Q: What surface does this minibinder cover on its target, a tetratricopeptide repeat protein from Spirochaetales?

The target sequence is: MGDDSTIPKNGFTKTTRAPALTPQQKTALIRKGNEFFNNGKYEEAKRIFLTVKYSDGLIRIGDYYAKKNNALEAIRMYWVAPEPKRVSEMAEKIAGVIRIWMNESKEIQKE

The starting binder is: MNKEKLIKALALYKLLKEIAEKPEEAAEPFTKEEIEAVHKEAKKEFSKMSKKDVIKYVKEELEEVMKKKKEEDNMMYNVLEIFLRSLLEFLEN

Computed backbone of the complex, before any changes:
Amino acid sequence: MGDDSTIPKNGFTKTTRAPALTPQQKTALIRKGNEFFNNGKYEEAKRIFLTVKYSDGLIRIGDYYAKKNNALEAIRMYWVAPEPKRVSEMAEKIAGVIRIWMNESKEIQKE
Amino acid sequence: MNKEKLIKALALYKLLKEIAEKPEEAAEPFTKEEIEAVHKEAKKEFSKMSKKDVIKYVKEELEEVMKKKKEEDNMMYNVLEIFLRSLLEFLEN
Repeated sequence: MGDDSTIPKNGFTKTTRAPALTPQQKTALIRKGNEFFNNGKYEEAKRIFLTVKYSDGLIRIGDYYAKKNNALEAIRMYWVAPEPKRVSEMAEKIAGVIRIWMNESKEIQKE
Repeated sequence: MNKEKLIKALALYKLLKEIAEKPEEAAEPFTKEEIEAVHKEAKKEFSKMSKKDVIKYVKEELEEVMKKKKEEDNMMYNVLEIFLRSLLEFLEN
């Protein structure tokens, strides 16, 4: 029977006691996530920041997505962080983009 | 009206709506395949709709979003409201 170890790992599979991370474990994971982030490994950093629920890290991932014009994932990160002010700012930015899209064809031709 | 831009906006709305409807789903961004599938669906759905039909759709979606805001404490419905009102403003003007 396969004791295969390729079974999905949850990152926090300490017995079903489900105590969250100790403060020391949380700190170590945050440090690792920051290391990934600083090395441009944003998806790896994101997974760690989601696991430890590190709001400042998730906001930085959101900022990364926003800079890449990925509004969907930026909003997702800001919402999960949570950072409701930036969710609202992104919503208004998206509304602005829609305004630009709709207005682009109004003045193209006089016809 | 610019139909391609409108379809793009409506596809984006559908993606935002998926985020709002799965509040516990924080883990993974949309795949490229998922984004493309939503865009294809939006194109199929809205390509033959008149401007009047799209306005009706947007108004019906806005009504549902306002209903959801009363039922749930989920700020993403505020995002959906802003999106739909902005779109409706340009469709009606």

A: It covers a helical surface where hydrophobic side chains, including the target's Leu72, Trp79, Ile98 and Trp101, lie beside charged ones. The 93-residue binder meets it with helices 1 and 4 and nearby loops. All structures and binding outcomes here are computed, not measured.

Q: How does a mutant with A26V and V79P fare?

A: It ranks worse than the start. In the binder's loop, Val26 gains packing and a backbone hydrogen bond with target Arg76, while Glu25 loses its own bond there. On helix 4, Pro79 adds target Val87 to the existing Ala91 contact. Proline may strain the helix, but neither substitution is isolated.

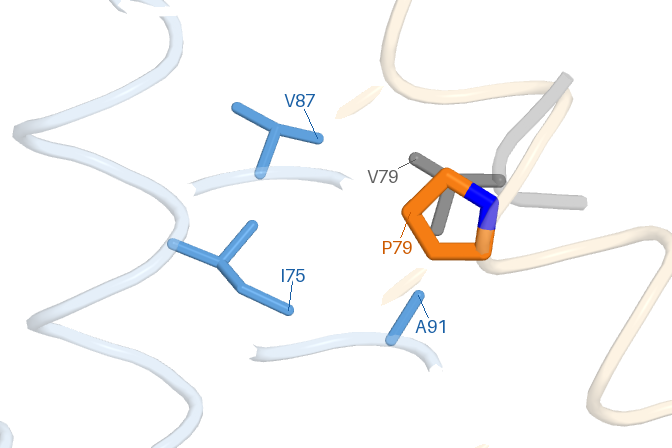
V79P is shown with the old side chain gray, the new one orange, and target Ile75, Val87 and Ala91 blue. In every panel, a dashed line is a polar contact in that particular model; some don't hold up in repeat predictions, and the text doesn't count them.

Q: What about I19Y?

A: This mutant is inferior by the score. Ile19 on binder helix 1 rests against target Arg76 and Trp79. Tyrosine may be too bulky there, though its placement is too uncertain to tell.

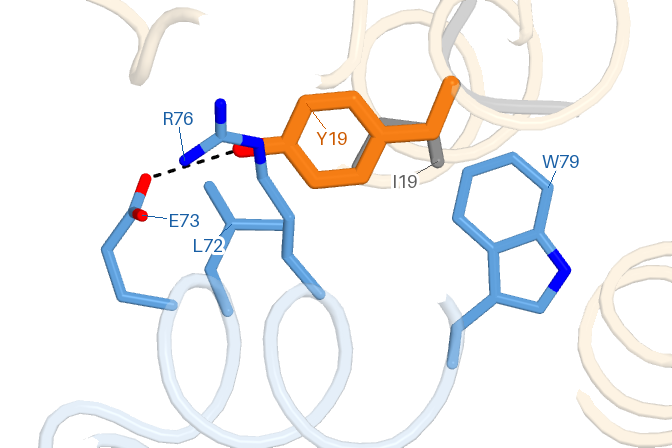
I19Y is shown with target Leu72, Glu73, Arg76 and Trp79.

Q: And K8F?

A: It ranks worse. Lysine and phenylalanine both touch target Trp101 from helix 1, but the binder's neighbouring Ala9 loses its contact with that tryptophan. The added ring may disturb the existing fit.

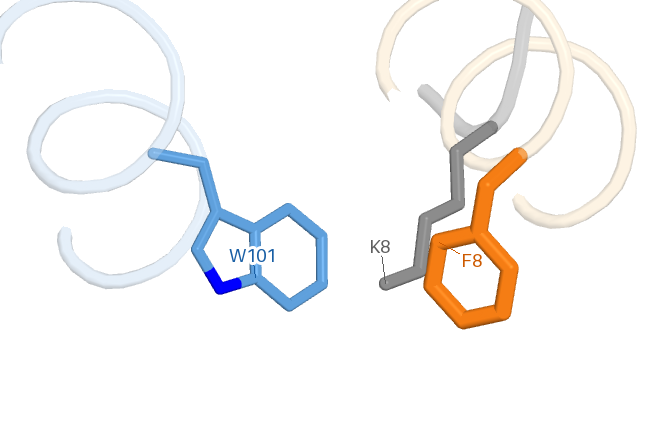
K8F appears beside target Trp101.

Q: What does P29S do?

A: It ranks better and becomes the current lead. The loop's proline only leans on target Glu73, whereas serine hydrogen-bonds to both Glu73 and Lys46, suggesting that this charged patch suits a small polar group. Elsewhere, binder Asn93 gains a backbone hydrogen bond to target Lys106, and binder Glu25 loses one to Arg76.

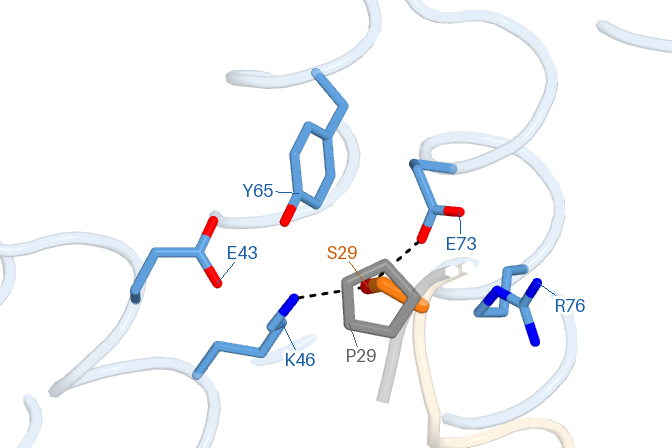
P29S is drawn among target residues including Lys46, Glu73 and Arg76.

Q: With Ser29 carried forward, how does L12F compare?

A: It is inferior to the current lead by the score. Phenylalanine on helix 1 keeps leucine's contact with target Leu72 and also reaches Ile94. However, binder Lys5 loses its salt bridge to target Glu104, and the Asn93 bond goes, so the larger ring may shift the binder.

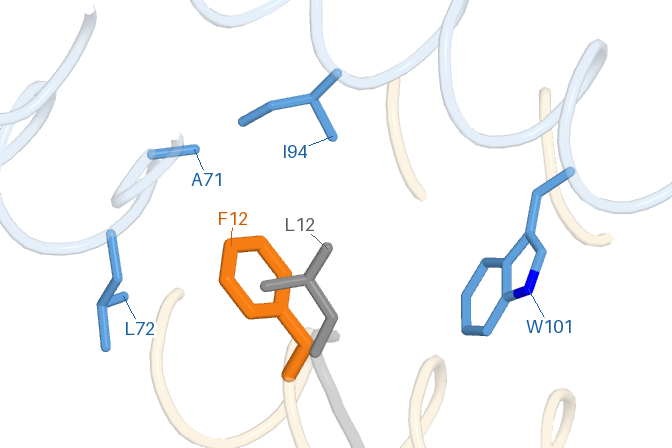
L12F is shown with target Ala71, Leu72, Ile94 and Trp101.

Q: How about M76L?

A: The mutant ranks worse. Met76 on binder helix 4 spans target Ile75 and Trp79, while leucine reaches only Trp79, perhaps because it is shorter and branched. Binder Leu16 gains target Ile94, but the Asn93 bond is lost.

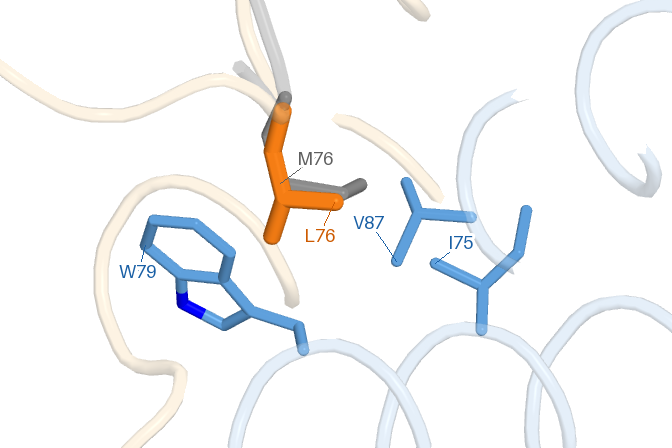
M76L appears with target Ile75, Trp79 and Val87.

Q: What happens with K8Q and A26V?

A: Together they rank worse. Gln8 retains lysine's contact with target Trp101. In the current lead, Ala26 makes a backbone hydrogen bond to target Arg76 and touches Trp79; valine has no stable partner, and binder Ala27 leaves target Leu50. That suggests a disturbed loop, without clearing K8Q.

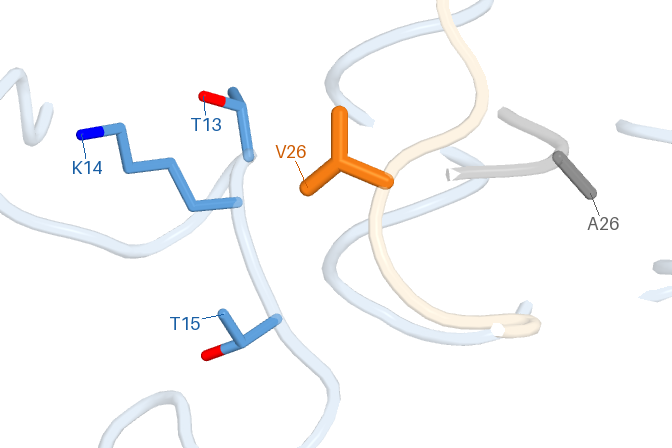
A26V is shown with target Thr13, Lys14 and Thr15, the old binder overlaid on the new pose.

Q: And L6I with F90D?

A: The ranking is essentially unchanged, so neither is kept. On helix 1, Ile6 settles against target Met102, which leucine only grazes. On helix 4, Asp90 keeps phenylalanine's Met102 contact, adding target Arg99 and a backbone hydrogen bond to Lys106. These extra contacts bring no clear predicted benefit.

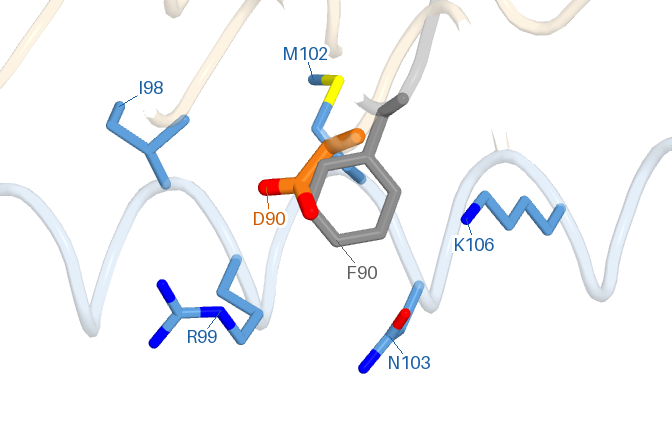
F90D is drawn with target residues including Arg99, Met102 and Lys106.

Q: What is the effect of E28D?

A: It ranks far worse. The binder's loop residue Glu28 has a backbone hydrogen bond with target Arg76, which aspartate hardly reaches, and the Asn93 bond also disappears. Since the charge is the same, side-chain length or loop geometry probably matters.

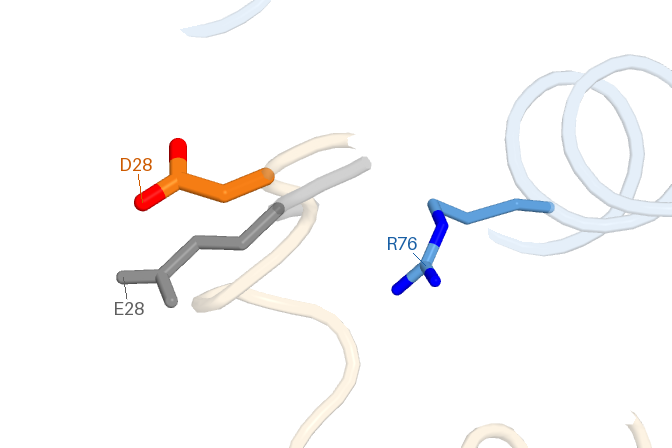
E28D appears beside target Arg76.

Q: How do M75F and S86R fare?

A: By the score, this helix 4 pair is far inferior. Binder Met75 lies against target Trp79, Pro84 and Val87, whereas phenylalanine meets Val87 and Ser88. Replacing a loosely engaged serine, Arg86 forms a salt bridge with target Glu92 and touches Ala95 and Ile98. The Asn93 bond is lost, and the losses may outweigh the gains.

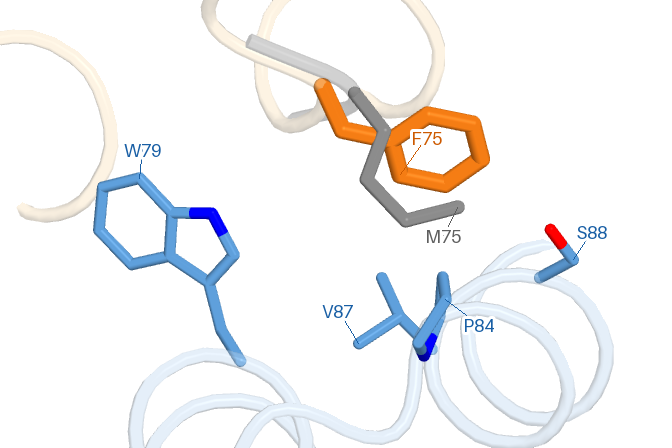
M75F is shown with target Trp79, Pro84, Val87 and Ser88.

Q: What about A27G with S29A?

A: That mutant ranks worse. Gly27 largely gives up alanine's packing against target Leu50. Ala29 still touches target Glu73 but lacks serine's hydrogen bonds to it and Lys46. Either loss in the loop could be responsible.

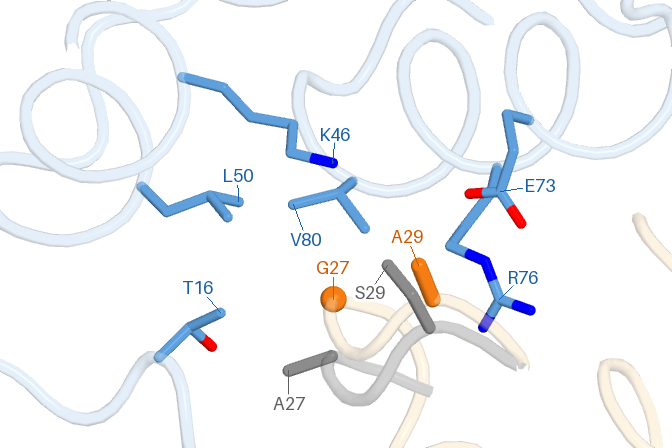
S29A and A27G appear with target residues including Lys46, Leu50 and Glu73, the old binder overlaid on the new pose.

Q: And M75F alone?

A: It ranks far worse, so this substitution is harmful in the predictions even without S86R. No reliable placement emerges, but a rigid ring plausibly cannot follow flexible methionine into the space by target Trp79, Pro84 and Val87.

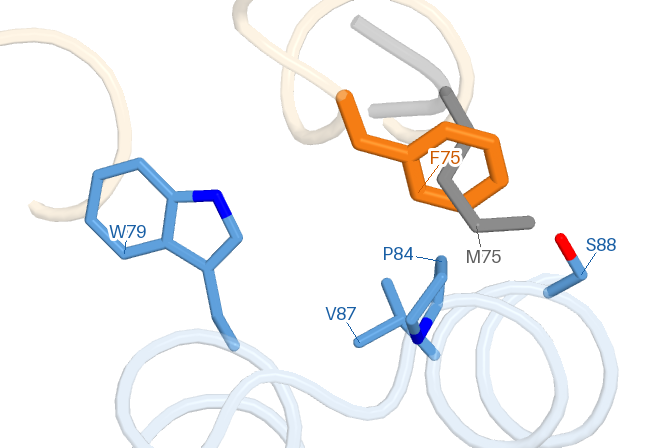
The single substitution M75F is drawn with target Trp79, Pro84, Val87 and Ser88.

Q: What comes of N74I and V79I?

A: They are far inferior by the score. In the current lead, the loop's Asn74 touches target Trp79, and Val79 fits against target Ile75 and Ala91. The mutant's pose is uncertain, so contacts cannot explain the drop or assign it to either substitution.

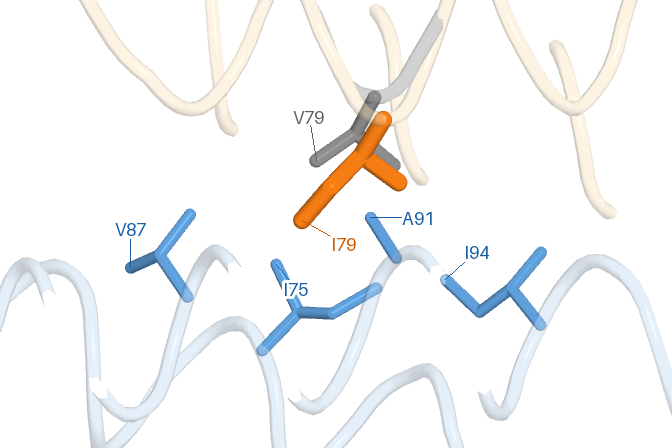
V79I is shown with target Ile75, Val87, Ala91 and Ile94.

Q: How about A9I and S86T?

A: This mutant is superior by the score, and both substitutions join Ser29 in the current lead. On helix 1, Ala9 touches only target Trp101, while isoleucine also reaches Ile98 and Met102. Thr86 rests against target Ala95, Ile98 and Arg99, which serine merely brushes. Modest extra bulk seems to fill gaps, though the credit cannot be divided. The gain comes despite binder Lys8 leaving target Trp101, and binder Ile19 and Phe30 leaving target Leu72.

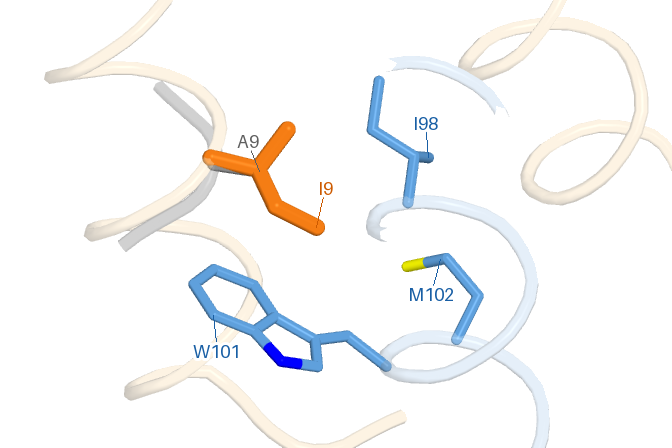
A9I appears with target Ile98, Trp101 and Met102.

Q: What do L16K and F83L do?

A: They rank far worse. Leu16 on binder helix 1 covers target Leu72, and Phe83 on helix 4 covers target Ile94 and Ile98. The new side chains cannot be placed with confidence. A charge in this hydrophobic region could be costly, as could losing the ring.

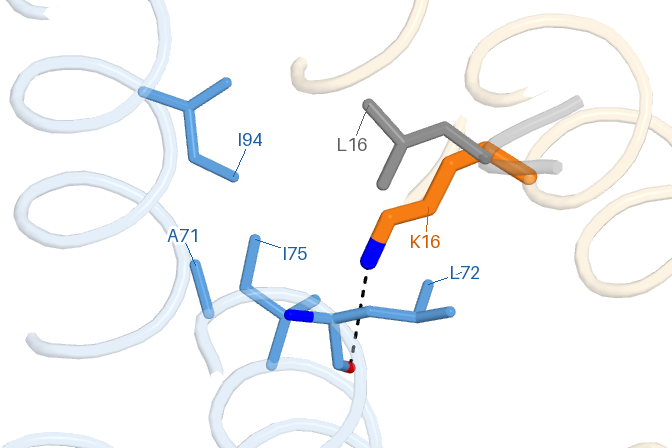
L16K is drawn with target Ala71, Leu72, Ile75 and Ile94.

Q: And N74L with T86I?

A: This pair also ranks far worse. Without a dependable pose, it is unclear what happens to binder Asn74's contact with target Trp79, or Thr86's with target Ala95, Ile98 and Arg99. Both mutants that make position 74 hydrophobic fall sharply, but each carries another substitution.

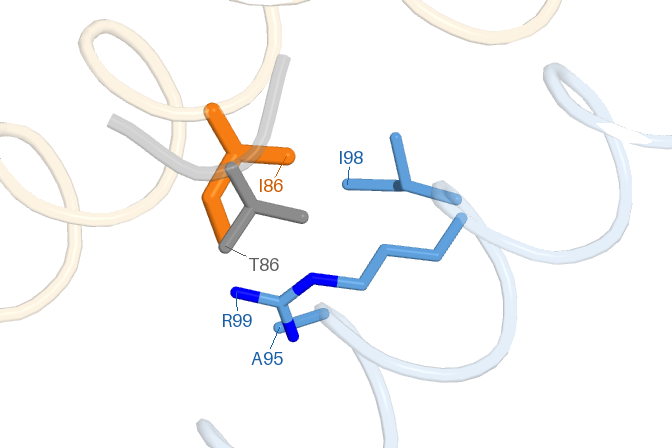
T86I is shown with target Ala95, Ile98 and Arg99.

Q: How does I19M with F90A compare?

A: It ranks better and becomes the current lead. Met19 keeps isoleucine's contacts with target Arg76 and Trp79 and adds Leu72, perhaps by bending where tyrosine cannot. Ala90 gives up target Arg99 and Asn103 but keeps Met102 and gains a backbone hydrogen bond to Lys106. Binder Lys8, Phe30 and Leu87 gain packing, while Asn74 and Val79 lose some. Either substitution could drive the improvement.

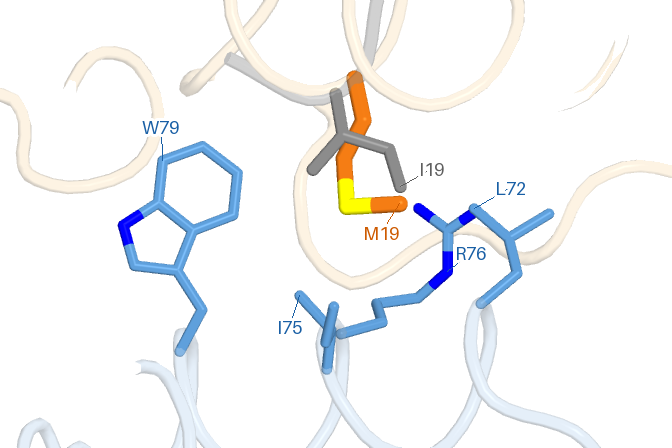
I19M appears with target Leu72, Ile75, Arg76 and Trp79.

Q: What about T86K?

A: By the score it is inferior. Lysine retains threonine's contacts with target Ala95 and Ile98 but loses Arg99, possibly because the positive charges repel. Binder Ile82 gains a contact with target Glu92, which evidently does not compensate.

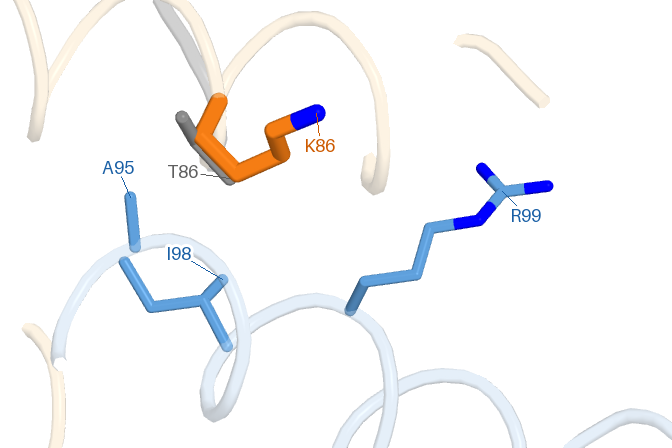
T86K is drawn with target Ala95, Ile98 and Arg99.

Q: Which design is best overall?

A: The one carrying A9I, I19M, P29S, S86T and F90A ranks far better than the start and has a confidently predicted interface.

Its sequence is: MNKEKLIKILALYKLLKEMAEKPEEAAESFTKEEIEAVHKEAKKEFSKMSKKDVIKYVKEELEEVMKKKKEEDNMMYNVLEIFLRTLLEALEN

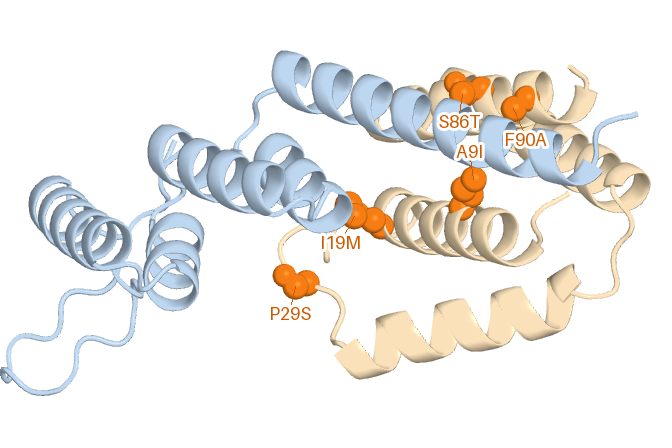
The final complex shows the target in pale blue and the binder in pale orange, with side chains that differ from the start as orange spheres.

Q: What does this target want from a binder?

A: The predictions favor two hydrophobic helix faces and a hydrogen-bonding loop. On binder helix 1, that means branched Ile9 near target Trp101, leucines at 12, 15 and 16 around target Leu72, and flexible Met19, with Lys5 pairing with target Glu104. In the loop, they favor alanines at 26 and 27, Glu28 by target Arg76, and polar Ser29 by target Lys46 and Glu73.

On helix 4, they favor methionines at 75 and 76 against target Trp79, with Val79, Phe83 and compact Thr86 continuing the packing; position 90 needs no ring. They disfavor the aromatic replacements at binder positions 8, 12, 19 and especially 75, a shorter acid at 28, and lysine at 86. Hydrophobic residues at 74 and a charge at 16 also look risky, though that evidence comes only from paired substitutions.